Interviewer: How does a binder grip a surface where an exposed tyrosine and a proline-glycine turn lie among charges of both signs? That is the problem at this site on Primosomal replication protein N, and the starting point is an 80-residue helical minibinder.

Target: MGPESNSVSLQAVLLSMQSLRYTPGGVAMIDAVLSHRSTQREGGHPRQVELDMSARFADRAAEQLSRTPLGSVLRVQGFLAPRRRGSKSVLLHVTEFQQDPTPASLSGSV

Starting binder: SDEERERRRAFYRRLGRVLKALLKEAVRTGDVEEAKRRFRAYVRSQGGTDEMARQTMAGYKFYYKDYGDPDDPTVALLYQ

Predicted complex (target, then binder):
Amino acid sequence: MGPESNSVSLQAVLLSMQSLRYTPGGVAMIDAVLSHRSTQREGGHPRQVELDMSARFADRAAEQLSRTPLGSVLRVQGFLAPRRRGSKSVLLHVTEFQQDPTPASLSGSV
Amino acid sequence: SDEERERRRAFYRRLGRVLKALLKEAVRTGDVEEAKRRFRAYVRSQGGTDEMARQTMAGYKFYYKDYGDPDDPTVALLYQ
């Protein structure tokens, strides 16, 4: 058996979303764009990362997203796949997400 | 709720089955506009809206494009 792990966690801003659609099987679907900005470490050095990610929300996640304002900050979990077989486009399939809570100044305030 | 979500899923699954049946008939007759008109009427008879009918037809095309056979003759009719 090949690699089994395919799990992505991402914090991103909900930049845009397409209209809600329903498959023939009754599954709600929304395609959206998630905008991520962070600083990561690569080889011991900081690296600025800016990423706009195409994402697909299905079923419960799609219905939840349809009620989510654009500009919201989301923590998403999901997996990666080509948009369709043979496609060079990669899509993040979101299985669950939470909106960030109302910001508060905590001990990490600078 | 989980019950409400499952009720919506079952409703849209029923819409999907009816749409497929109407489109299959339209493949034989060549009259996709009649199939769409009948589908909208069916959706209204079930307490739905024209927007729900639109969402179902859009979802049908979307599904076959990314997951199914994009050359299915019922899909081709929806692009006319």

Designer: It has to fit the uncharged patch while pairing with the charges around it, here using helices 1 and 3. All structures and outcomes we discuss are computed predictions, not measurements.

Interviewer: Take the mutant with binder arginine 8 to glutamate, arginine 54 to serine and tyrosine 67 to proline. What happens?

Designer: Arg8, in helix 1, forms a salt bridge with target Glu63. In helix 3, Arg54 grazes target Ser19 and Leu20, while Tyr67 rests on target Met29 and hydrogen-bonds to Arg56. The modelled interaction gets much weaker, and no reliable pose emerges. Charge reversal and a helix-breaking proline are both plausible causes.

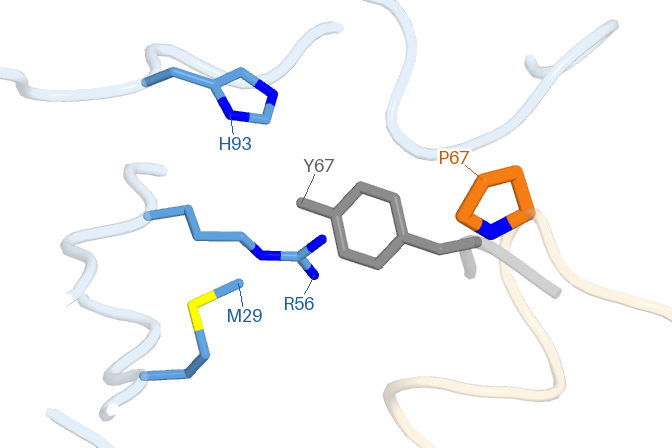
Tyrosine 67 to proline, laid onto the earlier pose near target Met29, Arg56 and His93, with the old side chain gray, the new one orange and target residues blue. Only one of the repeated predictions is pictured each time, with dashes for its possible hydrogen bonds; only those that persist from model to model count as bonds in the text.

Interviewer: What about phenylalanine 62 to lysine?

Designer: Phe62, in helix 3, lies against target Arg21, Thr23, Met29 and Arg56. The modelled interaction is essentially unchanged, so the starting design stays. Lysine keeps the Arg21 contact and pairs with target Asp31, but sits near target Arg56 and Arg83. Repulsion and lost packing may cancel the new salt bridge.

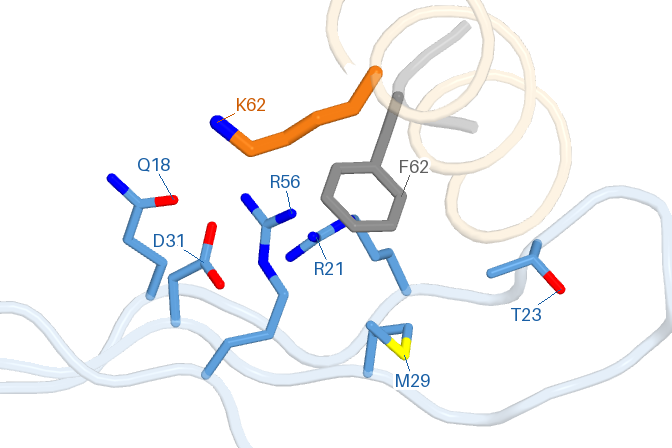
Phenylalanine 62 to lysine, with target Arg21, Thr23, Met29, Asp31 and Arg56.

Interviewer: And arginine 9 to leucine with tyrosine 63 to histidine?

Designer: Arg9 touches target Gly26 and pairs with Asp59, while Tyr63 covers target Thr23 and Pro24. This mutant weakens the modelled interaction. Histidine keeps the tyrosine's partners, but leucine only skims the target, so the lost salt bridge is a likely contributor.

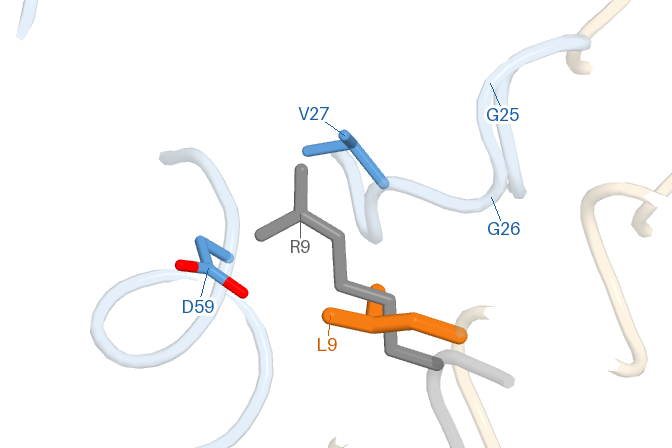
Arginine 9 to leucine, with target Gly25, Gly26, Val27 and Asp59.

Interviewer: How about glutamine 55 to glutamate, lysine 65 to histidine and tyrosine 67 to histidine?

Designer: All lie in helix 3. Gln55 rests against target Tyr22, and their backbones share a hydrogen bond. Lys65 brushes target Arg84, and Tyr67 meets target Met29 and Arg56. The modelled interaction becomes far weaker. Without a dependable pose, I cannot apportion the blame.

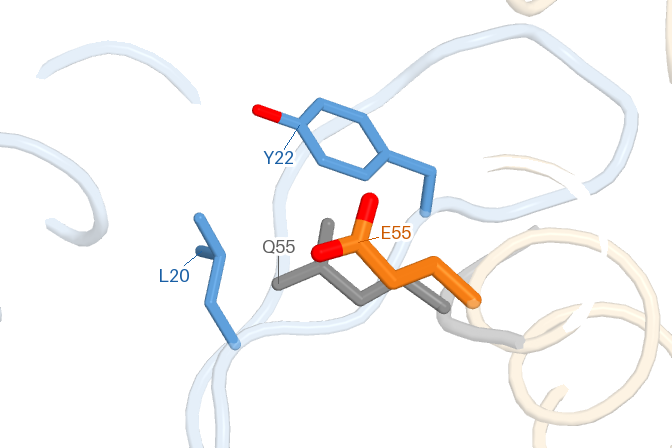
Glutamine 55 to glutamate, with target Leu20 and Tyr22.

Interviewer: Suppose we combine arginine 9 to glutamine, glycine 16 to glutamate and tyrosine 67 to glutamate.

Designer: Arg9 pairs with target Asp59, Gly16 in helix 1 just reaches target Pro24, and Tyr67 contacts target Met29 and Arg56. The result is a much weaker modelled interaction, with no convincing placement. Disturbing both contact helices at once may be too costly.

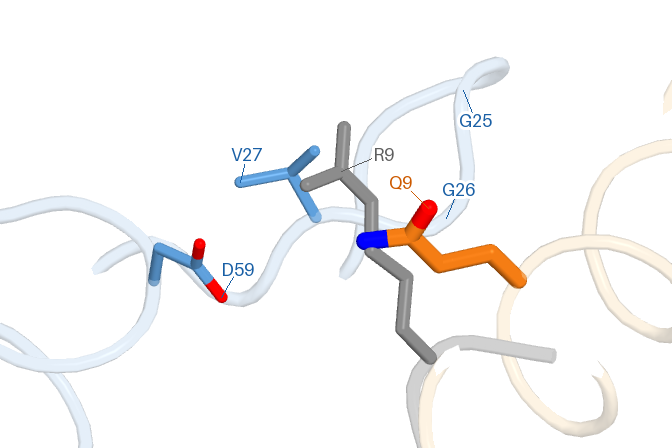
Arginine 9 to glutamine, with target Gly25, Gly26, Val27 and Asp59.

Interviewer: What comes of tyrosine 12 to asparagine, glycine 59 to aspartate and lysine 65 to methionine?

Designer: Tyr12, in helix 1, leans on target Tyr22 and Gly26. Gly59, in helix 3, skims the target from Arg21 to Pro24, and Lys65 brushes target Arg84. The modelled interaction weakens sharply, leaving the pose uncertain. Perhaps the ring is missed, or aspartate crowds a close approach.

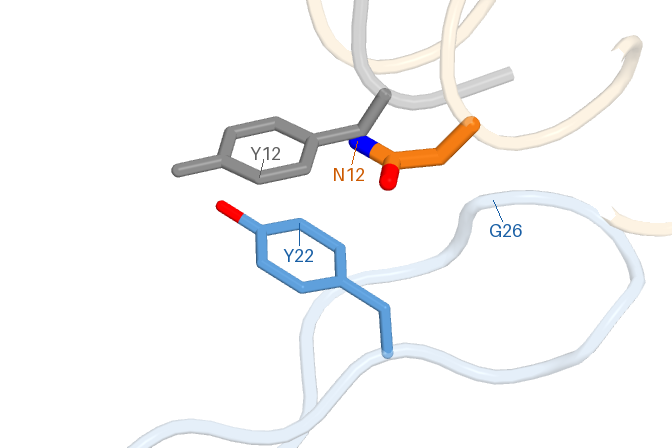
Tyrosine 12 to asparagine, with target Tyr22 and Gly26.

Interviewer: And arginine 5 to lysine?

Designer: Arg5, in helix 1, pairs with target Asp59 and lies against target Arg60 despite their like charges. The modelled interaction gets weaker. Lysine stays near Arg60 but loses the salt bridge and packing, suggesting that arginine's reach and flat guanidinium group matter beyond its charge.

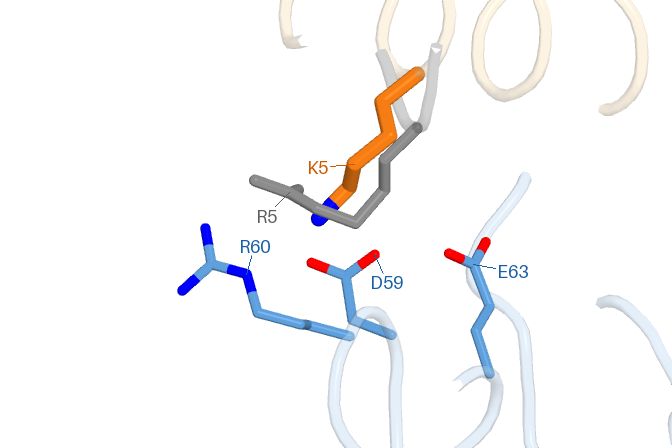
Arginine 5 to lysine, with target Asp59, Arg60 and Glu63.

Interviewer: What about glycine 16 to alanine with phenylalanine 62 to glutamine?

Designer: Gly16 hardly meets target Pro24, while Phe62 covers target Arg21, Thr23, Met29 and Arg56. The modelled interaction gets stronger, making this the best design so far. Ala16 now nestles against Pro24, and Gln62 retains the Arg21 contact. Alanine may fill a gap and steady the helix, while glutamine may suit the polar surroundings, but neither effect is isolated.

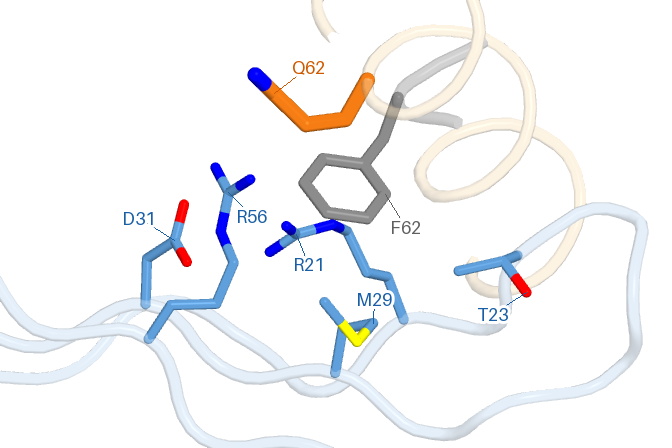
Phenylalanine 62 to glutamine, with target Arg21, Thr23, Met29, Asp31 and Arg56.

Interviewer: From that design, what of arginine 9 to tyrosine, alanine 16 to serine and aspartate 66 to glycine?

Designer: Arg9 pairs with target Asp59, Ala16 touches target Pro24, and Asp66 in helix 3 pairs with target Arg56. The modelled interaction is far weaker, with no trustworthy pose. Removing salt bridges from both helices is a likely reason.

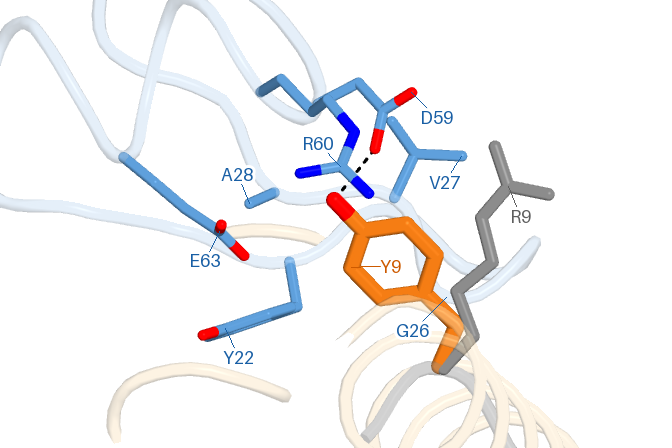
Arginine 9 to tyrosine, with target Tyr22, Gly26, Asp59, Arg60 and Glu63.

Interviewer: And arginine 54 to tryptophan, threonine 56 to aspartate and aspartate 66 to alanine?

Designer: Here Arg54 hydrogen-bonds to the backbone of target Leu20, Thr56 grazes target Tyr22, and Asp66 pairs with target Arg56. These substitutions greatly weaken the modelled interaction. No clear pose is available to explain it, though alanine cannot replace the salt bridge.

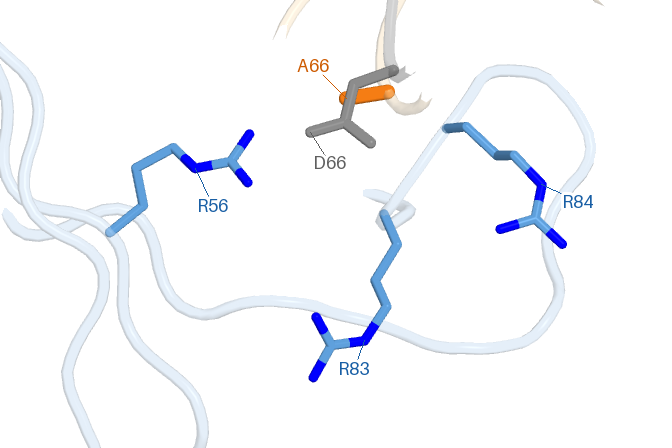
Aspartate 66 to alanine, with target Arg56, Arg83 and Arg84.

Interviewer: How about tyrosine 12 to phenylalanine, threonine 56 to alanine and tyrosine 79 to phenylalanine?

Designer: Tyr12 rests on target Tyr22, Thr56 brushes the same residue, and Tyr79 in helix 4 has no lasting target contact. The modelled interaction strengthens, and all three carry forward. Their contacts stay alike, while binder Arg13 and Tyr67 lose hydrogen bonds to the target, so the contacts do not explain the gain.

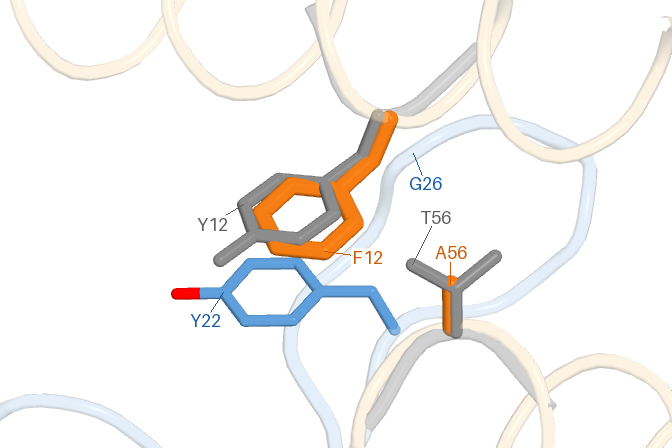
Tyrosine 12 to phenylalanine and threonine 56 to alanine, with target Tyr22 and Gly26.

Interviewer: What follows from phenylalanine 12 to tyrosine with aspartate 66 to tyrosine?

Designer: Phe12 lies on target Tyr22, and Asp66 pairs with target Arg56. The modelled interaction gets much weaker. Tyr12 keeps its partner, while Tyr66 lies against target Arg83 and Arg84 without the salt bridge. I suspect the missing charge, although the restored hydroxyl at position 12 may contribute.

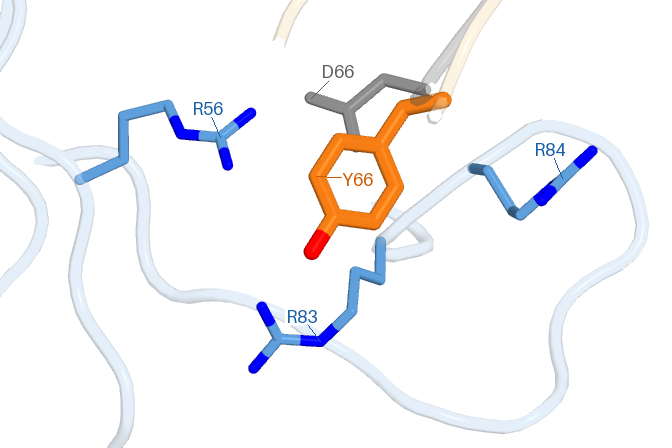
Aspartate 66 to tyrosine, with target Arg56, Arg83 and Arg84.

Interviewer: And glutamine 55 to asparagine?

Designer: Gln55 holds target Tyr22 through packing and a backbone hydrogen bond. Shortening it makes the modelled interaction far weaker. Asparagine keeps both kinds of contact, so the cause is not evident from them.

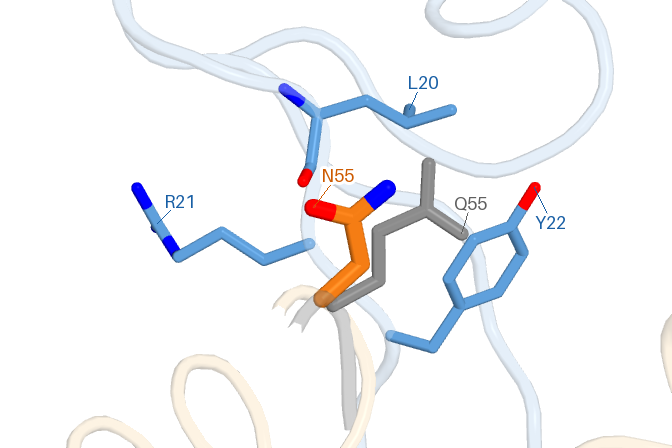
Glutamine 55 to asparagine, with target Leu20, Arg21 and Tyr22.

Interviewer: Consider arginine 8 to glycine, glutamine 55 to phenylalanine and tyrosine 60 to glutamate.

Designer: Arg8 pairs with target Glu63 and, like Gln55, touches target Tyr22. Tyr60 lightly contacts target Tyr22 and Pro24. The modelled interaction weakens greatly, and the binder finds no reliable placement. All three border Tyr22, so the fit around it may be disrupted.

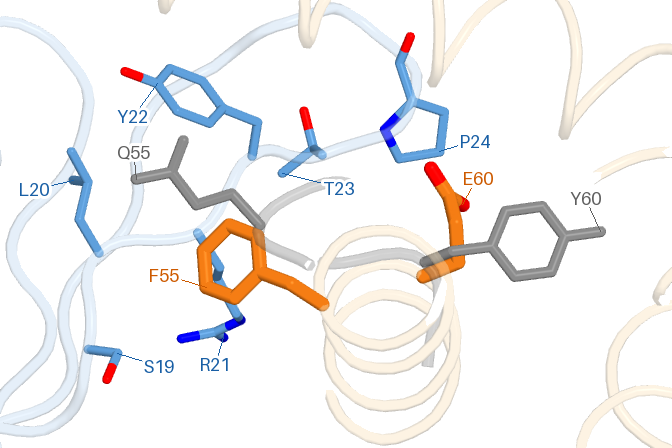
Glutamine 55 to phenylalanine and tyrosine 60 to glutamate, with target Ser19 through Pro24.

Interviewer: What about glycine 59 to isoleucine with aspartate 66 to glutamate?

Designer: Gly59 skims target Arg21 through Pro24, and Asp66 pairs with target Arg56. Again the modelled interaction is much weaker, without a credible pose. Glutamate preserves the charge, so crowding by isoleucine is a reasonable guess, but the longer acid could also fit poorly.

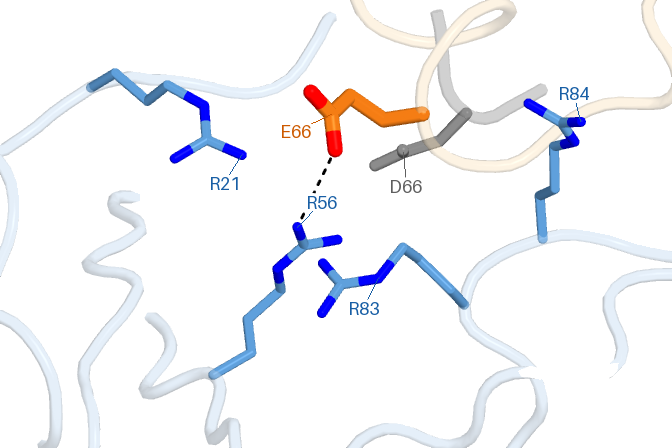
Aspartate 66 to glutamate, with target Arg21, Arg56, Arg83 and Arg84.

Interviewer: And valine 18 to histidine?

Designer: Val18, in helix 1, makes no persistent contact with the target. The modelled interaction gets stronger, and this becomes the best design so far. Histidine makes none either, but binder Arg5 gains packing and a salt bridge with target Asp59 relative to the preceding best. The effect is presumably indirect, perhaps through how helix 1 sits.

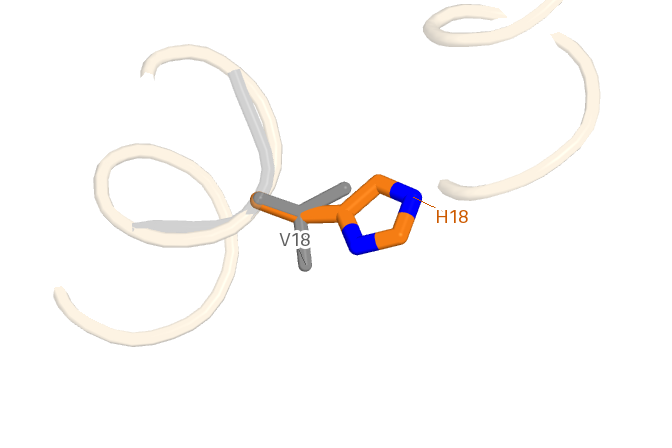
Valine 18 to histidine, with no target residue close enough to draw.

Interviewer: How does glutamine 55 to glycine with aspartate 66 to serine fare?

Designer: Gln55 holds target Tyr22, and Asp66 pairs with target Arg56. A far weaker modelled interaction results. Glycine keeps the backbone hydrogen bond but loses the packing, and serine touches target Arg84 with no salt bridge. Either loss could matter.

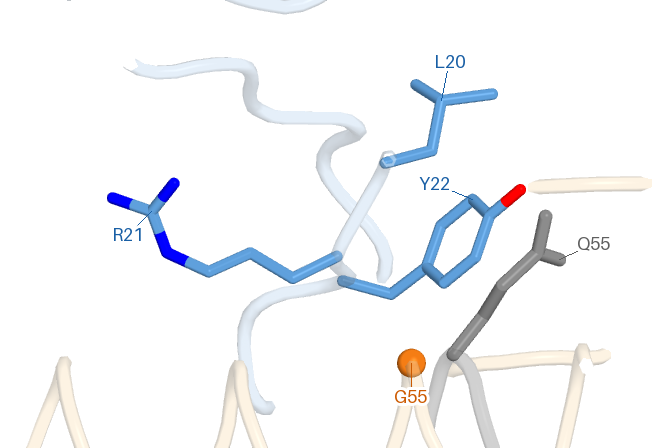
Glutamine 55 to glycine, with target Leu20, Arg21 and Tyr22.

Interviewer: What about glutamine 55 to isoleucine?

Designer: Gln55 starts with the same packing and backbone bond to target Tyr22. The modelled interaction gets much weaker. Isoleucine lies against target Arg21 and Tyr22, but the backbone bond disappears. Its branched side chain may hinder the backbones' approach.

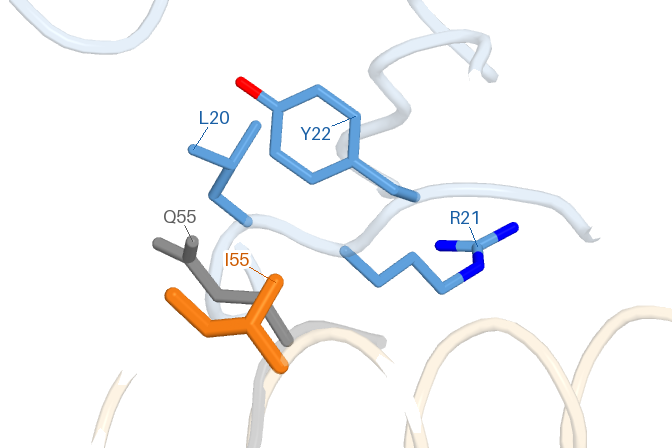
Glutamine 55 to isoleucine, with target Leu20, Arg21 and Tyr22.

Interviewer: And serine 45 to glutamate?

Designer: Ser45, in helix 2, has no stable target contact. The modelled interaction holds about level, and the substitution is not kept. Glutamate also stays off the interface. Binder Arg5 loses its packing against target Asp59, suggesting that this packing alone matters little.

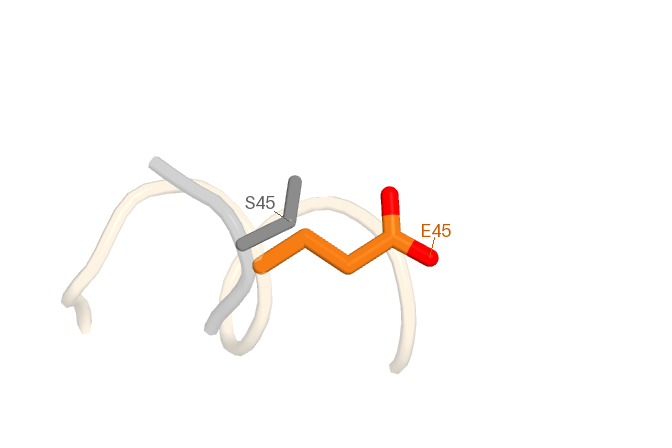
Serine 45 to glutamate, with no target residue close enough to draw.

Interviewer: Which design is best overall?

Designer: The one combining glycine 16 to alanine, phenylalanine 62 to glutamine, tyrosine 12 to phenylalanine, threonine 56 to alanine, tyrosine 79 to phenylalanine and valine 18 to histidine. Its modelled interaction is far stronger than the starting design's, and its interface is predicted with confidence.

Final binder: SDEERERRRAFFRRLARHLKALLKEAVRTGDVEEAKRRFRAYVRSQGGTDEMARQAMAGYKQYYKDYGDPDDPTVALLFQ

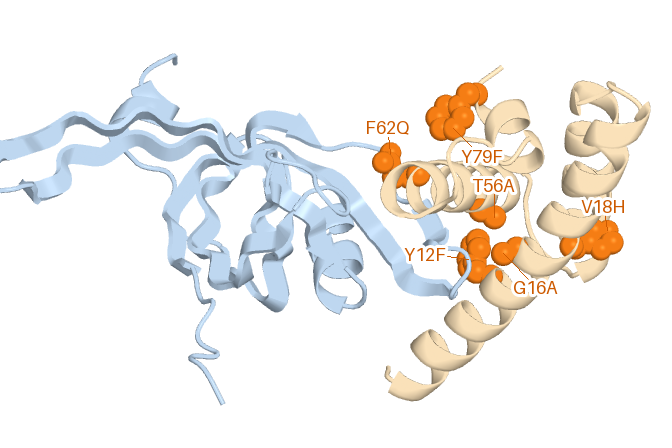
The whole final complex, with the target pale blue, the binder pale orange and side chains that differ from the start as orange spheres.

Interviewer: So what does this target want from a binder?

Designer: The predictions favor close packing around target Tyr22 and Pro24, flanked by matched charges. Binder Phe12 and Gln55 meet the tyrosine, with Gln55 adding a backbone hydrogen bond. Glutamine seems especially suited there, since asparagine and isoleucine each greatly weaken the modelled interaction. A small Ala16 and the rings of Tyr63 and Tyr64 on the binder surround the proline.

On helix 1, the predictions favor arginines at positions 5, 8 and 9 facing target Asp59 and Glu63, while binder Asp2 pairs with target Arg60. On helix 3, they favor Asp66 opposite target Arg56, and position 62 accepts a polar side chain against target Arg21. Away from the interface, binder His18 appears to help indirectly.

They disfavor lysine at position 5, and mutants that replace Arg9, Gly59 or Asp66, although those three only ever change alongside other residues. Even a similar side chain is no safe substitute in these models, where length and shape appear to count along with charge.